# Nanobody substitutions against a polymerase beta nucleotidyltransferase domain

The target is a bacterial polymerase beta nucleotidyltransferase domain-containing protein.

Target sequence: MRIVTTQYVGQLKTDPLPGDKTTLEDRSLAQITAILAEAFQDKSCSFYLFGSRATGTNNPVSDFDIAIETADDISGELSLAREHLEESNIPYIVDLVDLQATSSEFASKVQQEGFVLWRN

Starting nanobody, numbered sequentially along the chain: EVQLVESGGGLVQPGGSLRLSCAASGYSIIGFSMGWYRQAPGKGREFVAAISIGGSTNYADSVKGRFTISRDNSKNTVYLQMNSLRAEDTAVYYCAAGLELLNRAIYWGQGTQVTVSS

The two are predicted to dock like this:
């Protein structure tokens, strides 16, 4: 999986970069995105990829670590999303973290070192 | 998996208009950047228009002022309004969905034919 270090708004690439192709990781992140987008569609949230996949220190079986920045109560949405992720055919563990339930130091680190997936 | 189905193509005279639709099924398109691409016979696939997750738009120079991309997340659909059509716009038009983080299209539709001819 190759993360673009600057968020690009507008034109999507039609072909992979040289030596690249759409991977199982890329398709898995798209499925995760689709599940989360549906579960949280009525909430104001920002979604971050963090952990080893964001720092590039991951191995082929590493988890997807997703943090959620929100001022809303998202306990229902988290439960639904976790259930759908578990029921899916995504071949990775996906860890969802509500930044409201973490220390301010952890939340700041995620926001500084993570990559934004999207904002509602 | 997100599945994309284009519709609204057809035969139209120069100066005419068409509205293409791209209906997504499976999951919501809210988390995706969406785009339109086209491929004329014997040519490579070319960028036409894109709309970000937040609604910002971008167009190829050849279609600016004539084409408008829009998205309706509640209908899980992306549109391309094509006005002042020219013979050069003749192509198969493809809808695409991608992740902004990867700057890459992941899902593609099957395409819809647009033919601009007298």
């Amino acid at each position: 999986m190759r993360i673009v270090t600057t968020q690009y708004v507008g034109q999507l690439k039609t072909d992979p970069l040289p030596g690249d192709k759409t991977t199982l990781e890329d398709r898995s992140l798209a499925q995760i995105t689709a599940i989360l987008a549906e579960a949280f569609q009525d909430k104001s949230c920002s979604f971050y990829l963090f952990g080893s996949r964001a720092t590039g220190t991951n191995n082929p079986v590493s988890d997807f670590d997703i943090a959620i920045e929100t001022a809303d109560d998202i306990s229902g949405e988290l439960s639904l999303a976790r259930e759908h992720l578990e029921e899916s055919n995504i071949p990775y563990i996906v860890d969802l973290v509500d930044l409201q339930a973490t220390s301010s130091e952890f939340a700041s680190k995620v926001q500084q070192e993570g990559f934004v997936l999207w904002r509602n | 998996e997100v599945q994309l189905v284009e519709s609204g193509g057809g035969l139209v005279q120069p100066g005419g208009s068409l509205r293409l639709s791209c209906a997504a099924s499976g999951y919501s398109i809210i988390g995706f950047s969406m785009g339109w691409y086209r491929q004329a016979p014997g040519k490579g696939r070319e960028f036409v228009a894109a709309i970000s997750i937040g609604g910002s738009t971008n167009y190829a120079d050849s279609v600016k002022g004539r084409f408008t991309i829009s998205r309706d997340n509640s209908k899980n659909t992306v549109y391309l309004q094509m006005n002042s059509l020219r013979a050069e716009d003749t192509a198969v038009y493809y809808c695409a969905a991608g992740l902004e983080l990867l700057n890459r299209a992941i899902y593609w539709g099957q395409g819809t034919q647009v033919t601009v001819s007298s």

All structures and binding effects described here are computed, not measured.

## Trial 1: S33D

The binder's Ser33, in CDR1, rests against the target's Leu12. The S33D change is predicted to decrease affinity sharply. Asp33 only grazes Leu12, the binder shifts, and its Ile53 and Leu101 lose contacts, including a backbone hydrogen bond to the target's Val4. A carboxylate is probably costly beside this nonpolar side chain. The starting design remains the incumbent.

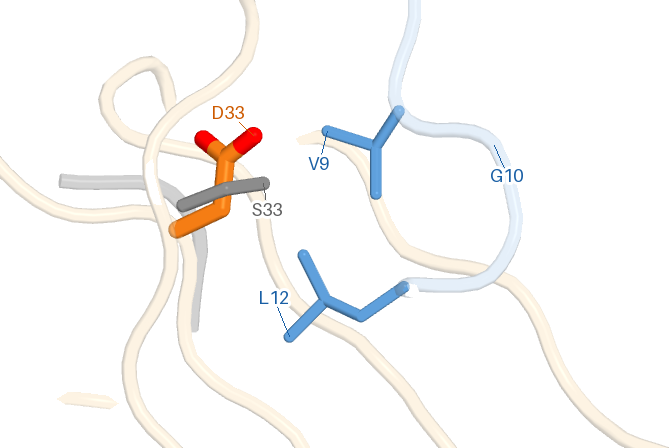
S33D near Val9, Gly10 and Leu12, with the old side chain gray, the new one orange and target residues blue. In every panel, a dashed line is a polar contact in that particular model; the discussion ignores those that don't recur across predictions.

## Trial 2: I30L and L101I

Ile30 in CDR1 touches the target's Ala37. Leu101 in CDR3 lies against the target's Ile3, Leu49 and Phe115 and hydrogen-bonds to Val4, backbone to backbone. The pair is predicted to stabilize the complex and is carried forward. Leu30 now meets Gln41, while Ile101 keeps the old contacts and adds Leu117. Fuller hydrophobic packing may explain the gain, though neither substitution is tested alone.

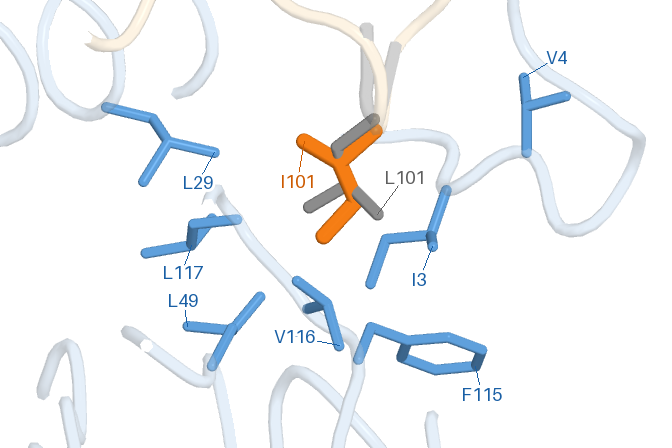
L101I among the target's Ile3, Val4, Leu49, Phe115 and Leu117.

## Trial 3: E100A

Glu100 in CDR3 lies against the target's Tyr8. The alanine variant is probably a far worse binder, and the model cannot place it reliably. Shortening the side chain may remove support for Tyr8 or for CDR3 itself. The incumbent stays.

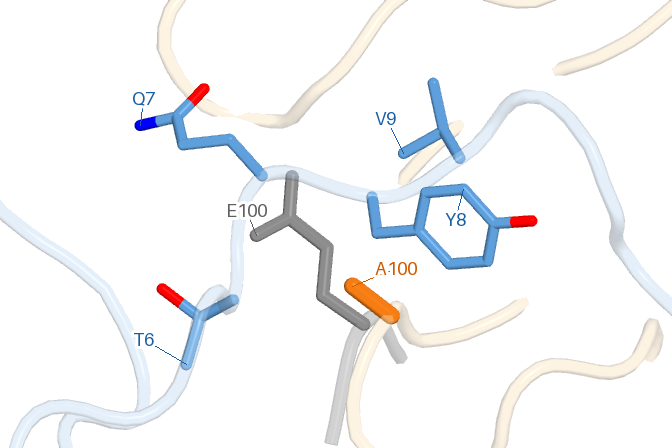
E100A beside the target's Thr6, Gln7, Tyr8 and Val9.

## Trial 4: E100M

Methionine replaces the same Glu100 next to the target's Tyr8, offering similar length without charge. The change is predicted to reduce affinity greatly and is dropped. Met100 merely brushes Val4, Thr6, Val9 and Gly10, while the binder's Ile101 leaves Leu49 and its Asn103 leaves Val4. Taken with alanine, this suggests that the carboxylate matters, although the contacts do not show why.

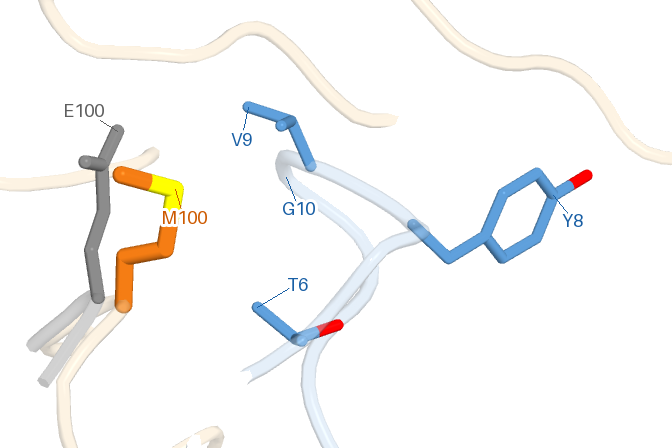
E100M beside the target's Thr6, Tyr8, Val9 and Gly10.

## Trial 5: N103Y and R104Q

In CDR3, Asn103 touches the target's Val4 and Tyr8 and shares a backbone hydrogen bond with Lys13. Arg104 forms salt bridges with Asp20 and Asp26, bonds to the Lys21 backbone and touches Thr22. The modelled complex is strongly destabilized, so the incumbent stands. Tyr103 touches the same partners without the hydrogen bond, and Gln104 retains only Thr22. Losing the charge pairing is a plausible cause, but the tyrosine may contribute too.

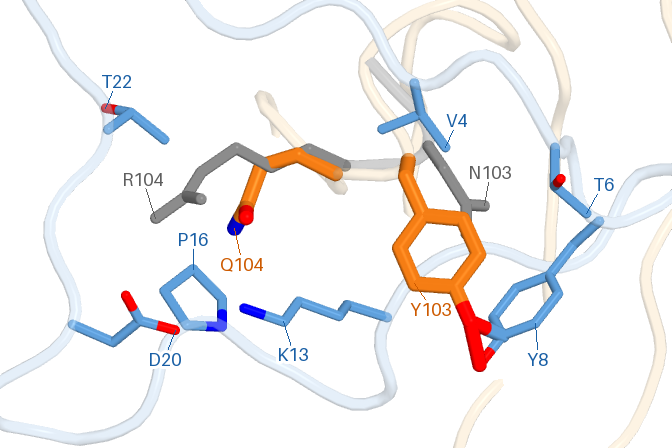
N103Y and R104Q with the target's Val4, Tyr8, Lys13, Asp20 and Thr22.

## Trial 6: I53T and G98L

Ile53 in CDR2 contacts the target's Trp118, and Gly98 in CDR3 scarcely reaches Leu12. The prediction is a better binder, which becomes the incumbent. Thr53 keeps Trp118, and both Leu98 and the binder's Asn103 now settle against Leu12. Covering that leucine may outweigh the loss of Tyr37's hydrogen bond to its backbone and Tyr27's contact with the target's Ile35. The credit belongs to the pair.

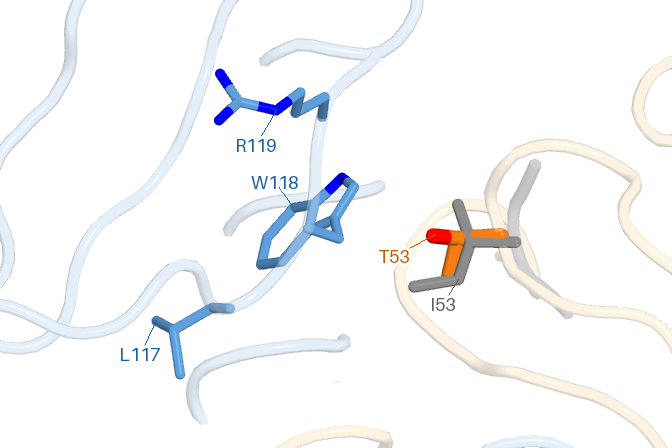
I53T beside the target's Leu117, Trp118 and Arg119.

## Trial 7: L30A and Y107I

The binder's Leu30 meets the target's Gln41, and Tyr107 in CDR3 lies on Ala30 of the target helix. Together the changes are expected to weaken binding severely, and neither is kept. No dependable binding geometry emerges. Both side chains shrink, which may leave too little packing, but their effects cannot be separated.

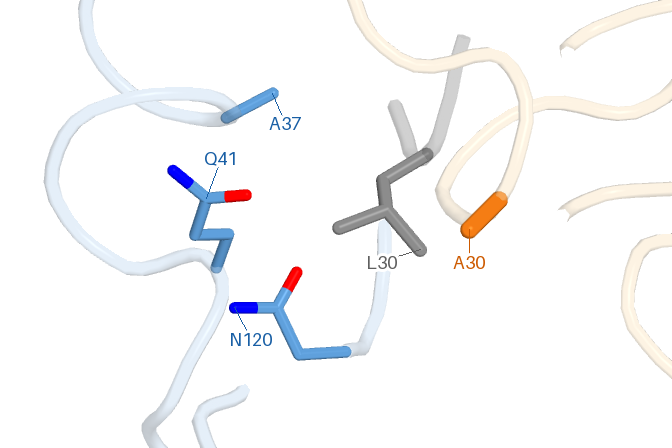
L30A near the target's Ala37, Gln41 and Asn120.

## Trial 8: I101S and N103V

Ile101 occupies the target's Ile3, Leu49, Phe115 and Leu117 cluster, while Asn103 now bonds to the Gln11 backbone and touches Leu12. The pair is predicted to destabilize the complex greatly and is discarded. The binder's placement becomes uncertain. Serine is small and polar for so hydrophobic a site, and valine has no side-chain hydrogen bonding, so either could be responsible.

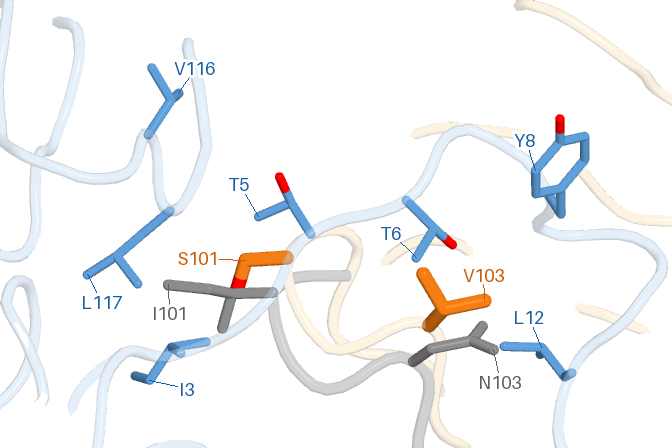
I101S and N103V with the target's Ile3, Tyr8, Leu12 and Leu117.

## Trial 9: N103H

Here Asn103, with its links to the target's Gln11 and Leu12, changes alone. The histidine variant is computed to be a worse binder, leaving the incumbent in place. His103 contacts Val4, Tyr8, Val9 and Leu12 and bonds to the backbones of Thr6 and Tyr8 instead of Gln11. These richer contacts do not explain the decline; asparagine may simply suit the loop's shape better.

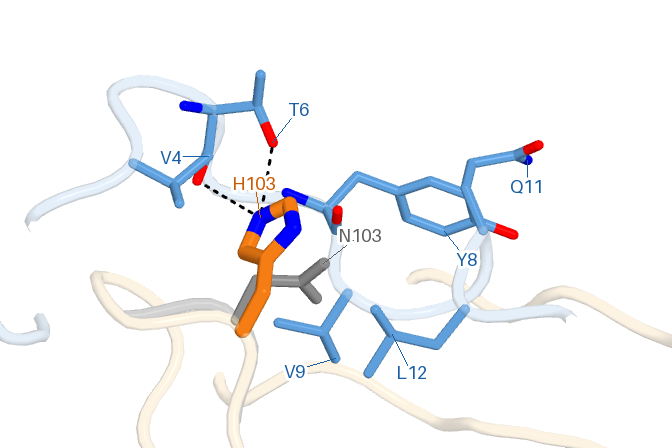
N103H among the target's Val4, Thr6, Tyr8, Val9, Gln11 and Leu12.

## Trial 10: L30Y and L99K

The binder's Leu30 touches the target's Gln41, and Leu99 in CDR3 sits on the helix at Leu29, Ala30 and Thr33. Predicted affinity falls steeply, and the incumbent is retained. The model finds no convincing arrangement for the complex. Lysine would bring a charge onto a largely nonpolar surface, though the bulkier Tyr30 may share the blame.

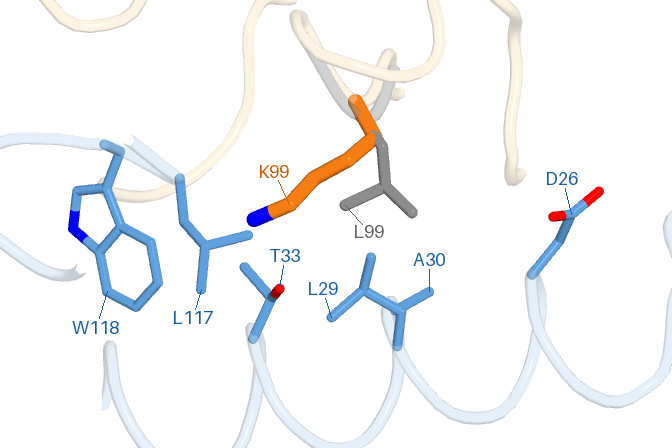
L99K, laid onto the earlier design's pose, near the target's Asp26, Leu29, Ala30 and Thr33.

## Trial 11: G31A

Gly31 in CDR1 makes only glancing contact with the target's Thr33, Ala37 and Trp118. Alanine is predicted to stabilize the complex and joins the incumbent. Ala31 nestles against Thr33 and Ala34. The binder's Leu30 and Arg104 gain hydrogen bonds to the target's Trp118 and Lys21, respectively, although Phe32 leaves Thr33 and Thr53 leaves Trp118. The methyl probably fills a small gap and may stiffen CDR1.

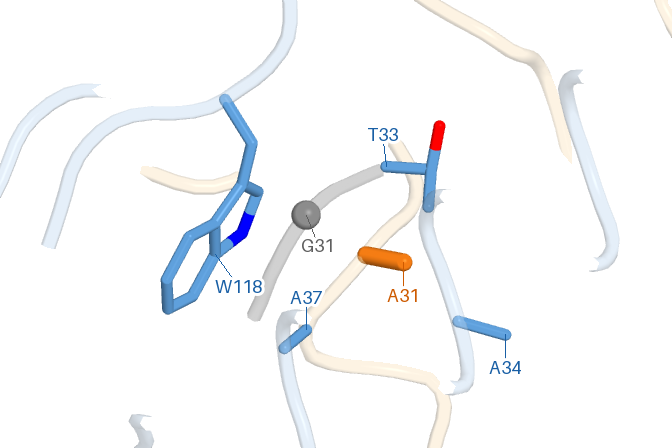
G31A facing the target's Thr33, Ala34, Ala37 and Trp118.

## Trial 12: I106Q

Ile106 in CDR3 spans the target's Thr22, Asp26, Arg27 and Ala30. The glutamine variant is a far worse binder by prediction and is set aside. Gln106 keeps only Ala30, and CDR1 loses contacts with the target's Gln31 and Thr33 and its hydrogen bond to Trp118. Despite the polar neighbors, the site seems to need a nonpolar side chain against their carbon atoms.

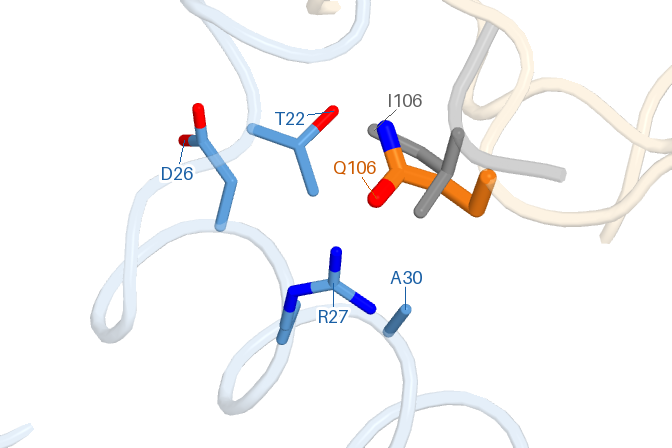
I106Q near the target's Thr22, Asp26, Arg27 and Ala30.

## Trial 13: N58V

Asn58 in CDR2 hydrogen-bonds to the target's Gln11. The N58V change leaves predicted affinity about the same and is not adopted. Val58 leans on Val9 and Gly10, while the binder's Phe47 leaves Gln11 and Arg104 loses its bond to Lys21. The new packing apparently offsets these losses.

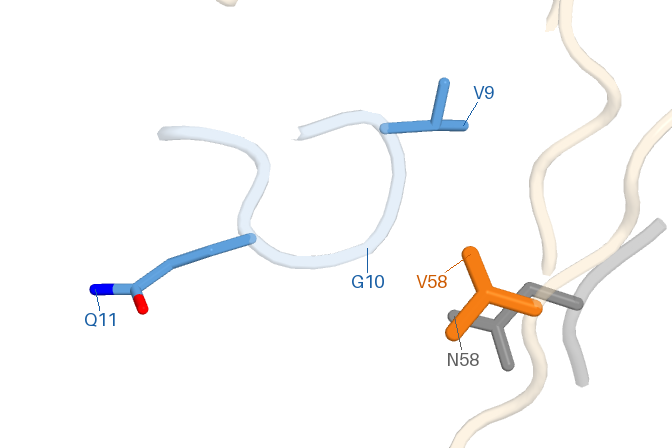
N58V beside the target's Val9, Gly10 and Gln11.

## Trial 14: L102F

Leu102 in CDR3 fits against the target's Met1, Ile3 and Asp26. Phenylalanine destabilizes the modelled complex, so leucine stays. Phe102 trades those partners for Leu29, and the binder's Phe47 and Ala50 lose Gln11 and Gly10. The rigid ring probably cannot occupy leucine's place and nudges the binder aside.

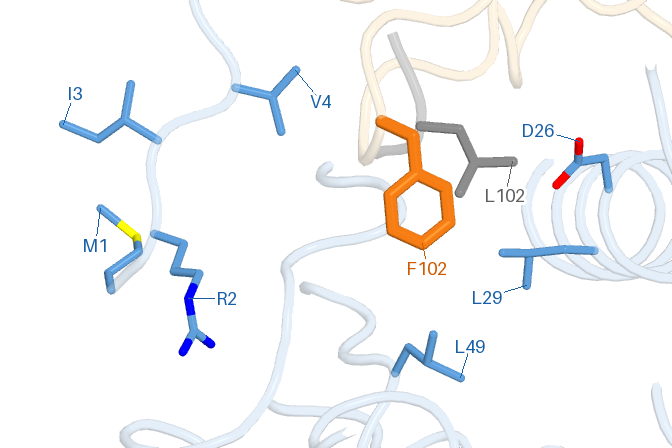
L102F among the target's Met1, Ile3, Asp26 and Leu29.

## Trial 15: L99W

The binder's Leu99 covers the target's Leu29, Ala30 and Thr33. Tryptophan is expected to give a far worse binder and is not kept. The model offers no trustworthy pose. Since tryptophan is also hydrophobic, its size and shape are the likely problem against the helix.

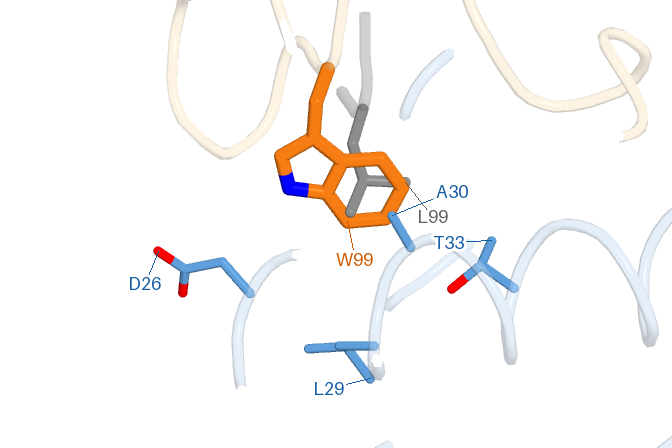
L99W facing the target's Asp26, Leu29, Ala30 and Thr33.

## Trial 16: A31V

The binder's Ala31 rests on the target's Thr33 and Ala34. The A31V change is predicted to decrease affinity, and alanine remains. Val31 keeps both contacts and reaches Trp118, but the binder's Leu30 loses Gln41 and its hydrogen bond to Trp118, and Phe32 loses Ala34. With glycine and valine both behind alanine, the space appears to suit a single methyl.

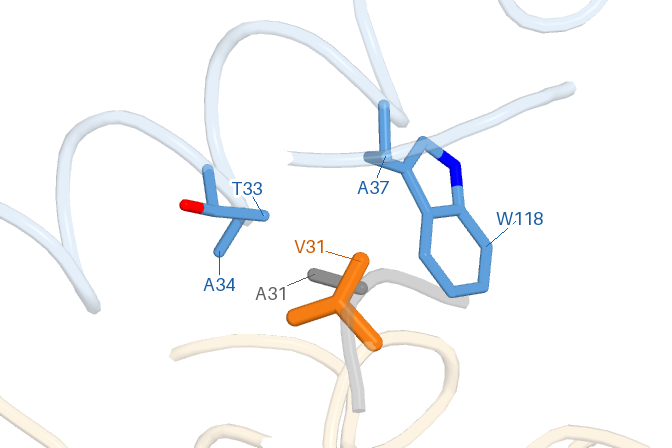
A31V facing the target's Thr33, Ala34, Ala37 and Trp118.

## Trial 17: S33W and L99F

The binder's Ser33 now has no consistent target partner, while Leu99 sits on the target's Leu29, Ala30 and Thr33. The pair is predicted to destabilize the complex strongly, and the incumbent holds. Trp33 reaches Val9, Gly10 and Leu12, and Phe99 keeps leucine's partners, but the binder's Ala31, Tyr37 and Phe47 lose contacts. Either ring may be prying the surfaces apart.

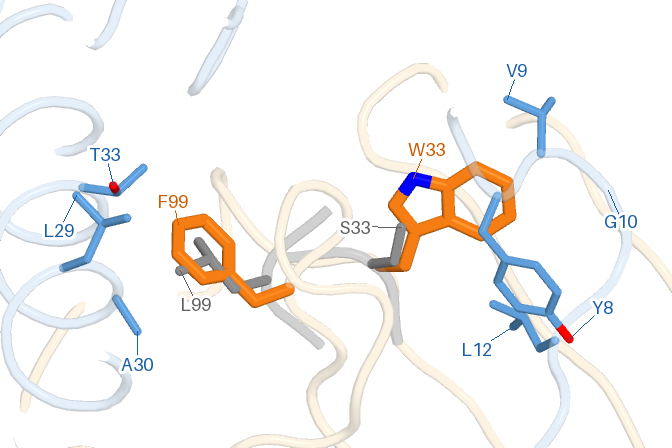
S33W and L99F with the target's Val9, Gly10, Leu12, Leu29, Ala30 and Thr33.

## The final design

The best design is the incumbent from trial 11, carrying I30L, G31A, I53T, G98L and L101I. It is predicted to bind far better than the starting nanobody, with a confidently modelled interface.

Final sequence: EVQLVESGGGLVQPGGSLRLSCAASGYSILAFSMGWYRQAPGKGREFVAAISTGGSTNYADSVKGRFTISRDNSKNTVYLQMNSLRAEDTAVYYCAALLEILNRAIYWGQGTQVTVSS

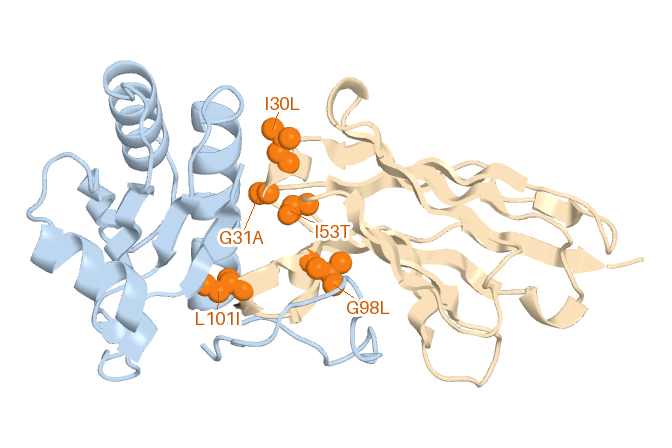
The final complex, with the target pale blue, the binder pale orange and side chains that differ from the start as orange spheres.

## What this target wants

The predictions favor a CDR3 built on close-fitting aliphatic side chains. The binder's Ile101 fills the target's Ile3, Leu49, Phe115 and Leu117 cluster and pairs its backbone with Val4. Leu102 meets Met1 and Ile3, Leu99 and Ile106 cover the helix around the target's Ala30, and Leu98 covers Leu12. In CDR1, alanine is favored at position 31, with Leu30, Tyr27 and Phe32 packing along or just beyond the helix. Support for Leu30, Thr53, Leu98 and Ile101 comes only from paired substitutions.

Among the binder's polar residues, the predictions favor keeping Glu100, Asn103, the small Ser33 and, less certainly, Arg104 opposite the target's Asp26. Position 58 accepts asparagine or valine.

They argue against aspartate at binder position 33, glutamine at 106, valine at 31 and aromatic rings at 99 or 102. Added bulk and extra contacts appear to help only where the neighboring interactions can accommodate them.